# Reshaping a minibinder against a Flavobacteriales DUF7793 protein

Let's begin with a phenylalanine. It stands on a helix of our target, a DUF7793 domain-containing protein from a Flavobacteriales bacterium, and two helices of our 66-residue minibinder gather around its ring.

Here is the target: MQNDKVELPKIELDDVVITFLEDELCHFHFTNTDEEIQKDCIVELHDAIKDHKKVEKCYMIISTEPGSRMTQEARDYASSKAFDEIAKADAIIRADYSHEMAANFFIRFNRPQRPVRLFPDMDHALAWINGLRDGQDMDSKI

And here is the starting binder: PSIEEEFEKQLEEYKKKFSKEEFIEILEKLAERLKRGSNAFSFGVTSEKLKILYNATKKFIERLRQ

This is the structural model for those sequences.
């Protein structure tokens, strides 16, 4: 007798751990704080999600170890059309208020193609995603 | 409105939520994050924009300390 409860599909890459919490709900957590995360890592992340998802697009929950950072090339790829094809919305777990302030400014200024919001923890992120899934009056200012 | 002007307006709104000393601490952490180019997944952060916001943040801190 062993763990017959469905283990959540989990993919451990060098700099990021991916967990499919549900068929349409994907969590990834950046673990590397020693070096800047390279573009190749974000490409690998994208491809791993694309290859393992069971639906056309997933809701994403995104978290990082404090101090994690990316090269400019990695940020460019992370913001590219590639993720628009696999993601419905992004819920980002904030590290602190400074993270939220910076992110909210860029979200408002750049107006990404899909909803992006920051939350203090997983519970708040899940509540928001569930509201999106159950039907909603979308606020265009996300 | 320029990116700097929009950012300063946003900082003025956040200022209302904190004491002066609390807000300066938050802005110092913000400046550090902008200088490092912290993980800004999903929203198109360029090095040029980070530099502009970093400088604006430092100027705001200087004004608060006067």
């Amino acid at each position: 007798m062993q763990n017959d409860k469905v283990e959540l599909p989990k993919i451990e890459l060098d700099d990021v751990v991916i967990t499919f919490l549900e068929d349409e709900l994907c969590h990834f957590h950046f673990t590397n704080t020693d070096e800047e995360i390279q573009k190749d890592c974000i490409v690998e992340l994208h491809d791993a999600i694309k290859d393992h998802k069971k639906v056309e697009k997933c809701y994403m929950i995104i978290s990082t170890e404090p101090g994690s950072r990316m090269t400019q090339e990695a940020r460019d790829y992370a913001s590219s059309k590639a993720f628009d094809e696999i993601a419905k919305a992004d819920a980002i777990i904030r590290a602190d208020y400074s993270h939220e302030m910076a992110a909210n400014f860029f979200i408002r200024f750049n107006r990404p193609q899909r909803p992006v919001r920051l939350f203090p923890d997983m519970d708040h992120a899940l509540a928001w995603i569930n509201g999106l899934r159950d039907g909603q009056d979308m606020d265009s200012k996300i | 409105p320029s990116i700097e002007e929009e950012f300063e307006k946003q900082l003025e709104e956040y200022k209302k939520k904190f004491s002066k000393e609390e807000f300066i601490e938050i802005l110092e952490k913000l400046a550090e994050r902008l200088k490092r180019g912290s993980n800004a997944f999903s929203f198109g952060v360029t090095s040029e924009k980070l530099k502009i916001l970093y400088n604006a943040t430092k100027k705001f801190i200087e004004r608060l300390r006067q």

That phenylalanine is the target's F105. Its helix also carries M101, F106, R108 and F109, and meets all three binder helices. The binder's loop between helices 2 and 3 reaches into a neighbouring hydrophobic pocket.

Every structure here is computed, and every effect on binding is a model's judgement of the interface, not a measurement. We compare each candidate with the parent, the best design so far. Replacements always belong to the binder.

## L27R

We first put an arginine into helix 2, and predicted binding is sharply reduced. The leucine only grazes the target's M101, yet with arginine no reliable pose emerges. The charge may disturb the binder's own packing, but the contacts cannot tell us.

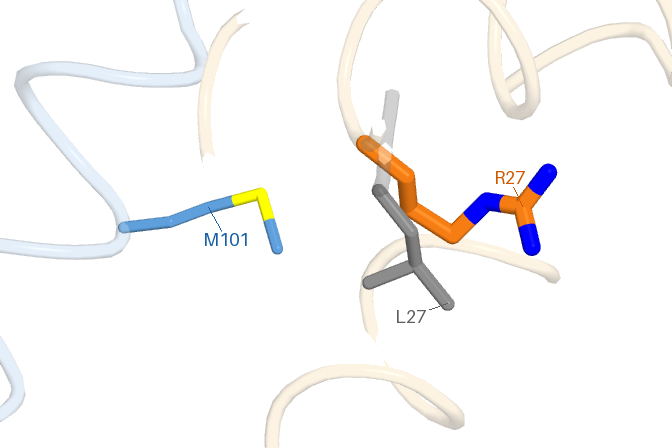
L27R beside the target's M101, with the old side chain gray, the new one orange and target residues blue. Throughout, dashed lines are the polar contacts of just the one model drawn; the discussion ignores those that don't recur across predictions.

## V45Q

With V45Q in the loop, predicted binding is improved. Glutamine keeps valine's contact with the target's F106, and its backbone now hydrogen-bonds to the target's R75. The binder's L30 also gains the target's M101. A polar side chain may suit this border between a ring and a charge. This becomes the parent.

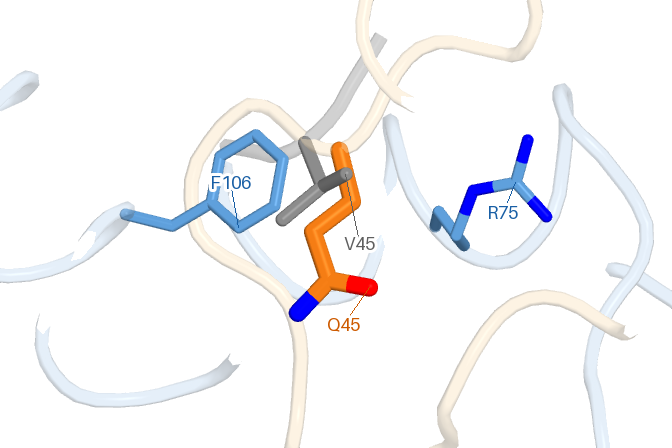
V45Q with the target's R75 and F106.

## E13N

E13N, in helix 1, leaves predicted binding essentially unchanged. Glutamate forms a salt bridge with the target's R108, while asparagine finds no lasting partner. The bridge apparently adds little, and we keep the parent.

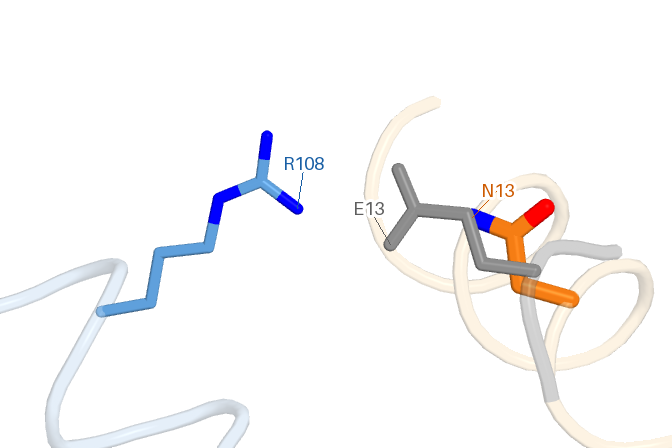
E13N with the target's R108.

## Q10Y and F41E

Together, Q10Y and F41E leave predicted binding about unchanged. In helix 1, tyrosine extends glutamine's contacts along the target's M101, N104, F105 and R108. In the loop, phenylalanine fills the pocket lined by the target's F28, F30, L45, I62, M70, A78 and F83, whereas glutamate meets I92 and hydrogen-bonds to H99. A gain may offset a loss, but we cannot separate them. Neither is kept.

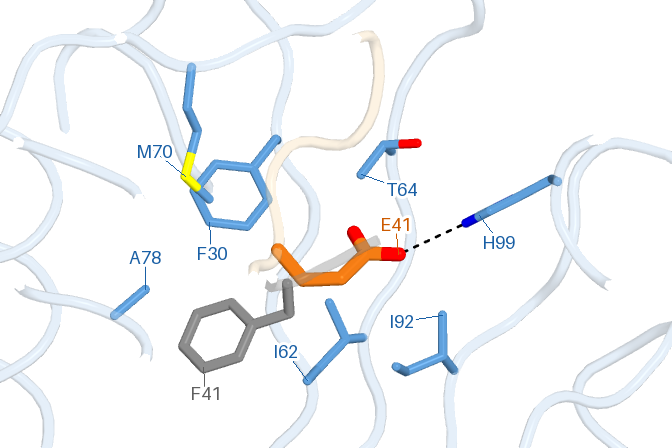
F41E among target residues including F30, I62, M70, I92 and H99.

## A40H and S42Q

Now two loop replacements, A40H and S42Q, and predicted binding is more or less unchanged. Histidine reaches the target's T64, where alanine only brushed H99. Glutamine loosens serine's contact with the target's R75. The parent stays.

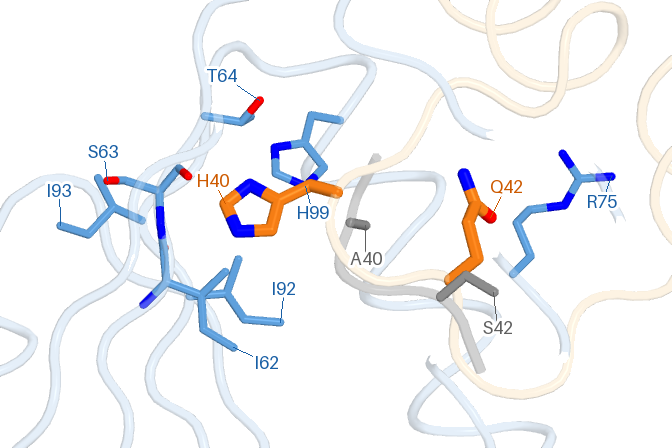
A40H and S42Q with target residues including T64, R75 and H99.

## R33Y

Predicted binding is greatly reduced by R33Y, in helix 2. Arginine makes a salt bridge with the target's D96, hydrogen-bonds to S98 and lies against H99. Tyrosine still reaches D96 and S98, but loses the charge and the H99 contact. A long, flexible, positive side chain seems to fit better.

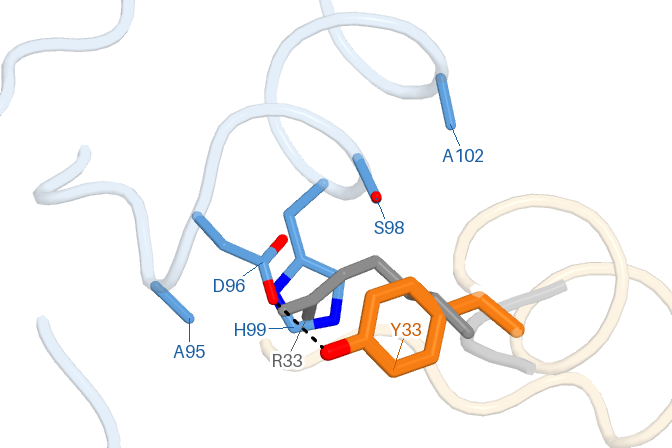
R33Y with target residues including D96, S98 and H99.

## Q45L

Leucine in place of the loop's Q45 leaves predicted binding much reduced. It still touches the target's F106, but the backbone hydrogen bond to R75 goes, as does the binder's L50 contact with F106. Perhaps the loop seats differently.

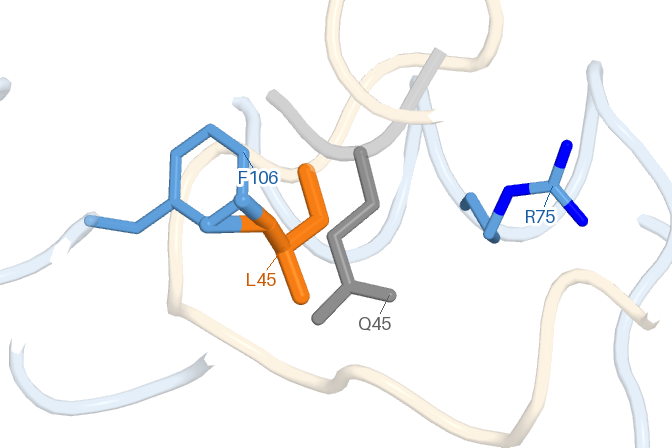
Q45L with the target's R75 and F106.

## L53F

For L53F, in helix 3, predicted binding is reduced. Leucine rests on the target's F105 and F106; phenylalanine shifts to F106 and F109. The binder's I3 loses F105 too, so the larger ring may crowd this aromatic patch.

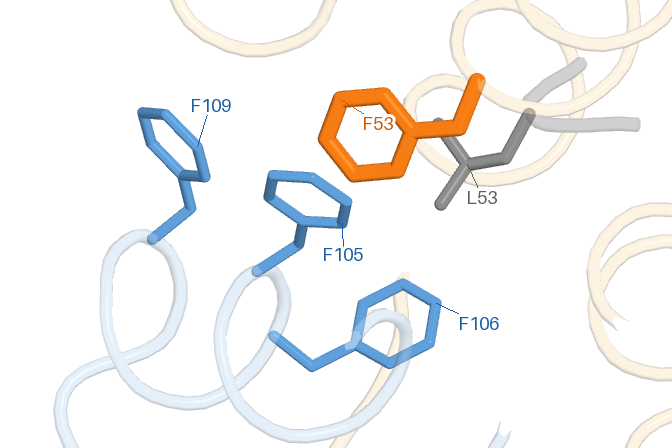
L53F with the target's F105, F106 and F109.

## Q10I

Back in helix 1, Q10I gives improved predicted binding. Glutamine's hydrogen bond to the backbone of the target's M101 disappears, but isoleucine lies against both F105 and R108. Covering the ring and arginine's hydrocarbon stem is plausibly worth more than that bond. Our parent now carries V45Q and Q10I.

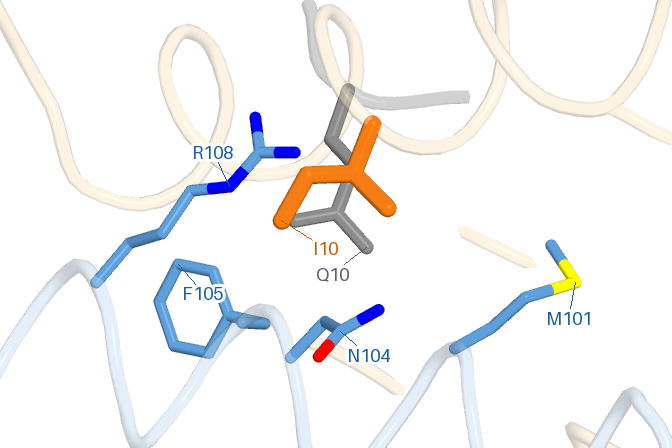
Q10I with the target's M101, N104, F105 and R108.

## Y14F and F41N

When we combine Y14F and F41N, predicted binding is heavily reduced. Without its hydroxyl, position 14 in helix 1 loses hydrogen bonds to the target's E100 and N104. Asparagine leaves the pocket and only skims the target's Q72, and the binder shifts. Either replacement could contribute.

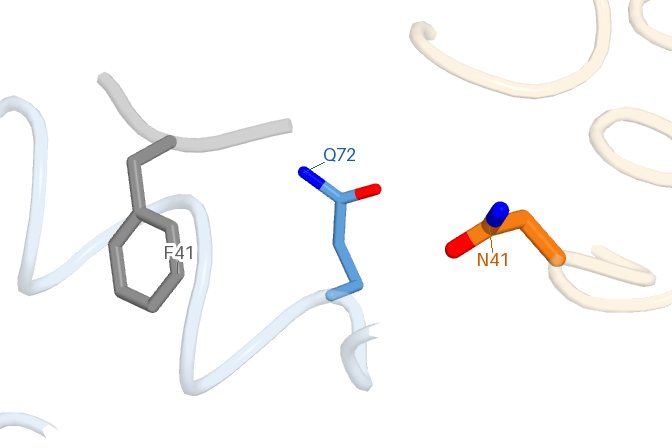
F41N near the target's Q72, with the old binder laid onto the new pose.

## F41K

Here is F41K alone: predicted binding is reduced. Lysine makes no persistent target contact, the pose moves, and the binder's N39 lets go of the target's F30 and S68. A charge is presumably a poor substitute for a ring in this greasy pocket.

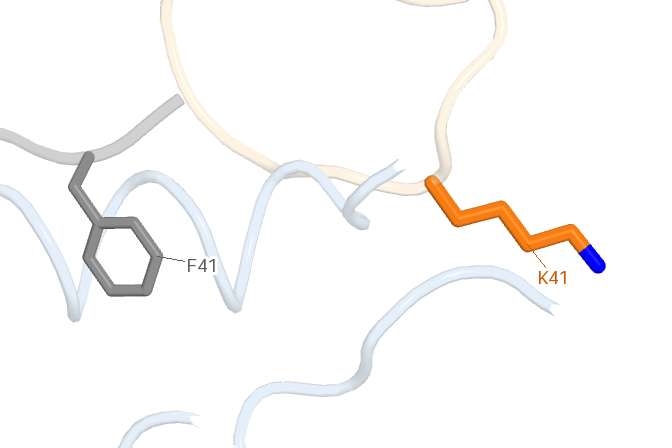
F41K, with the old binder laid onto the new pose and no target residue near enough to draw.

## L34F and R36P

Pairing L34F with R36P in helix 2 yields reduced predicted binding. Phenylalanine reaches the target's A102 and F106, where leucine hardly met A102. Proline gives up arginine's contact with the target's R69, and the binder's N39 again loses F30 and S68. Proline may distort the approach to the loop, though we haven't isolated it.

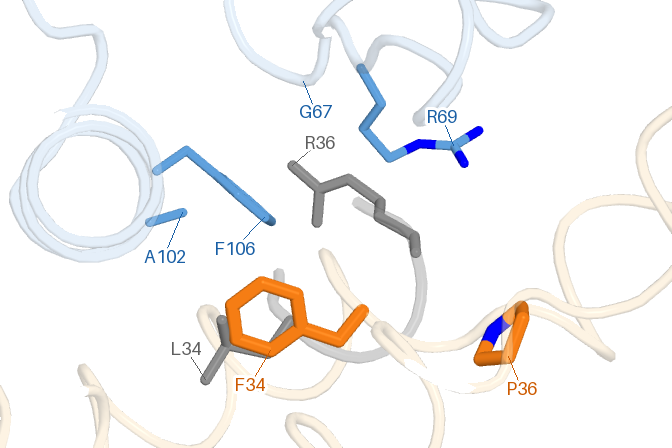
L34F and R36P with the target's G67, R69, A102 and F106.

## I10N and Q45V

With I10N and Q45V, predicted binding is strongly reduced. Asparagine keeps the target's F105 but swaps packing against R108 for a hydrogen bond. Valine keeps the target's F106 and backbone hydrogen bonding, but no longer leans on R75. Both remove residues that helped earlier, so the loss may be shared.

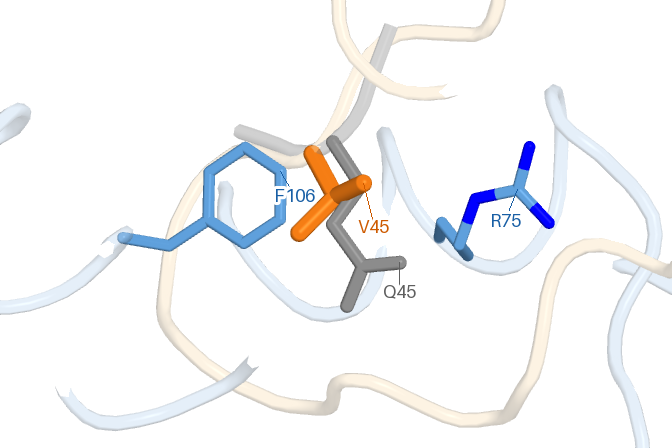
Q45V with the target's R75 and F106.

## E6I and L34F

Next come E6I and L34F, and predicted binding is improved. In helix 1, glutamate scarcely reaches the target's F105, whereas isoleucine covers F105, R108 and F109. Phenylalanine settles against the target's A102. Added hydrophobic contact is a likely reason, but neither replacement can claim it alone. Both join the parent.

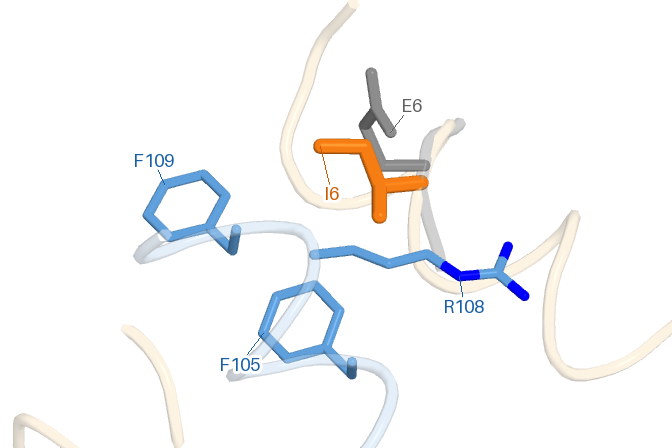
E6I with the target's F105, R108 and F109.

## S38E and N39Y

Predicted binding is steeply reduced by the loop pair S38E and N39Y. Glutamate meets the target's R69, which serine only brushed. Asparagine nestles among the target's F30, T64, S68 and M70, hydrogen-bonding to S68; tyrosine loses all this and just grazes H99. Its bulk is a reasonable suspect, though the two are tested together.

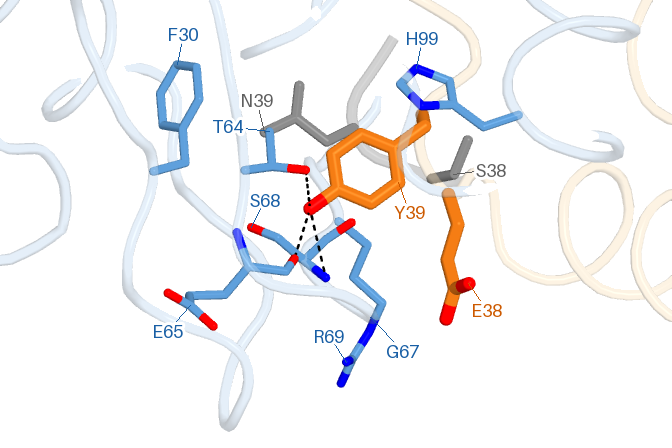
S38E and N39Y with target residues including F30, T64, S68, R69 and H99.

## R33S

Shortening the binder's R33 to serine leaves predicted binding greatly reduced. In this parent, arginine lies against the target's S98 and H99, and serine holds neither. The tyrosine also lost H99, so reaching it may matter, beyond any salt bridge.

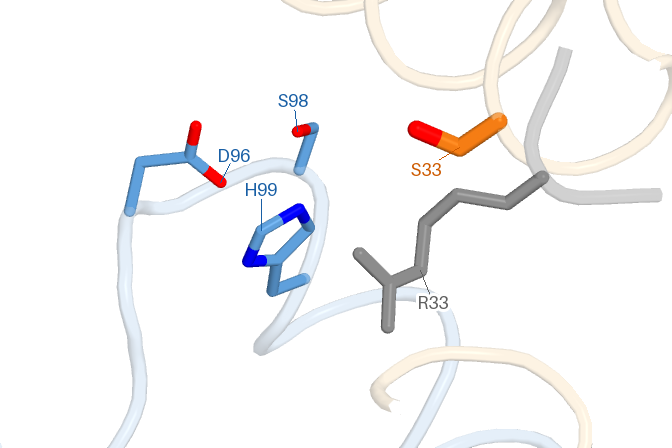
R33S with the target's D96, S98 and H99.

## Q45L

We revisit Q45L on the current parent, and predicted binding is reduced. Leucine touches the target's R75 and F106, as glutamine does, while the backbone hydrogen bond moves from Q72 to R75. The binder's I6, N39 and S42 each lose a contact, but the local contacts do not explain glutamine's advantage.

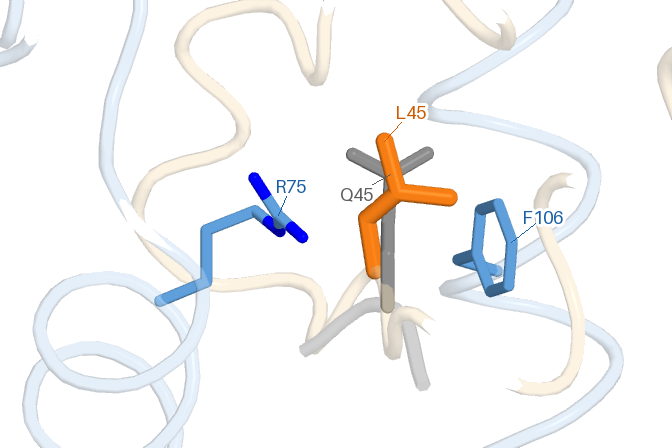
Q45L with the target's R75 and F106.

## What the target wants

The best design carries E6I, Q10I, L34F and V45Q. Its predicted binding is greatly improved over the start, and its interface is modelled with confidence.

Here is its sequence: PSIEEIFEKILEEYKKKFSKEEFIEILEKLAERFKRGSNAFSFGQTSEKLKILYNATKKFIERLRQ

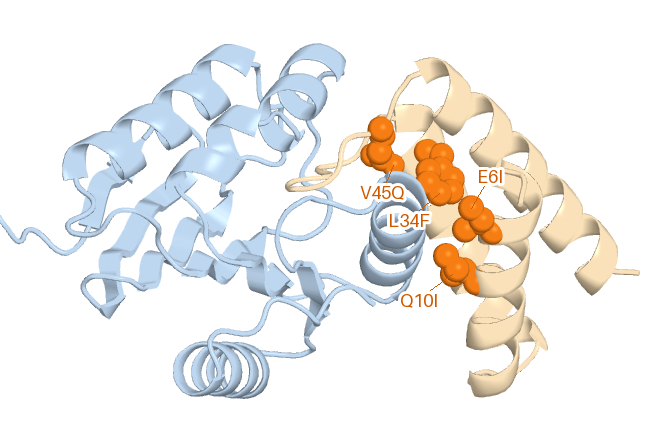
The whole final complex, with the target pale blue, the binder pale orange and side chains that differ from the start as orange spheres.

So what do the predictions favor? Along the target's F105, R108 and F109, they favor hydrophobic cover: isoleucine at binder position 10, and isoleucine at 6, supported only together with phenylalanine at 34 against the target's A102. At binder position 53, leucine suits the aromatic patch better than phenylalanine. The salt bridge from the binder's E13 looks dispensable.

In the binder's loop, they favor phenylalanine at 41 for the pocket, although glutamate is tolerated alongside Q10Y. Glutamine at 45, beside the target's R75 and F106, beats valine and leucine. In helix 2, they favor arginine at 33, reaching the target's S98 and H99.

The binder's N39 and Y14 make hydrogen bonds that look worth keeping, and proline at 36 looks risky, though all this rests on paired replacements. Above all, the predictions warn against arginine at binder position 27, lysine at 41, tyrosine or serine at 33, and leucine at 45.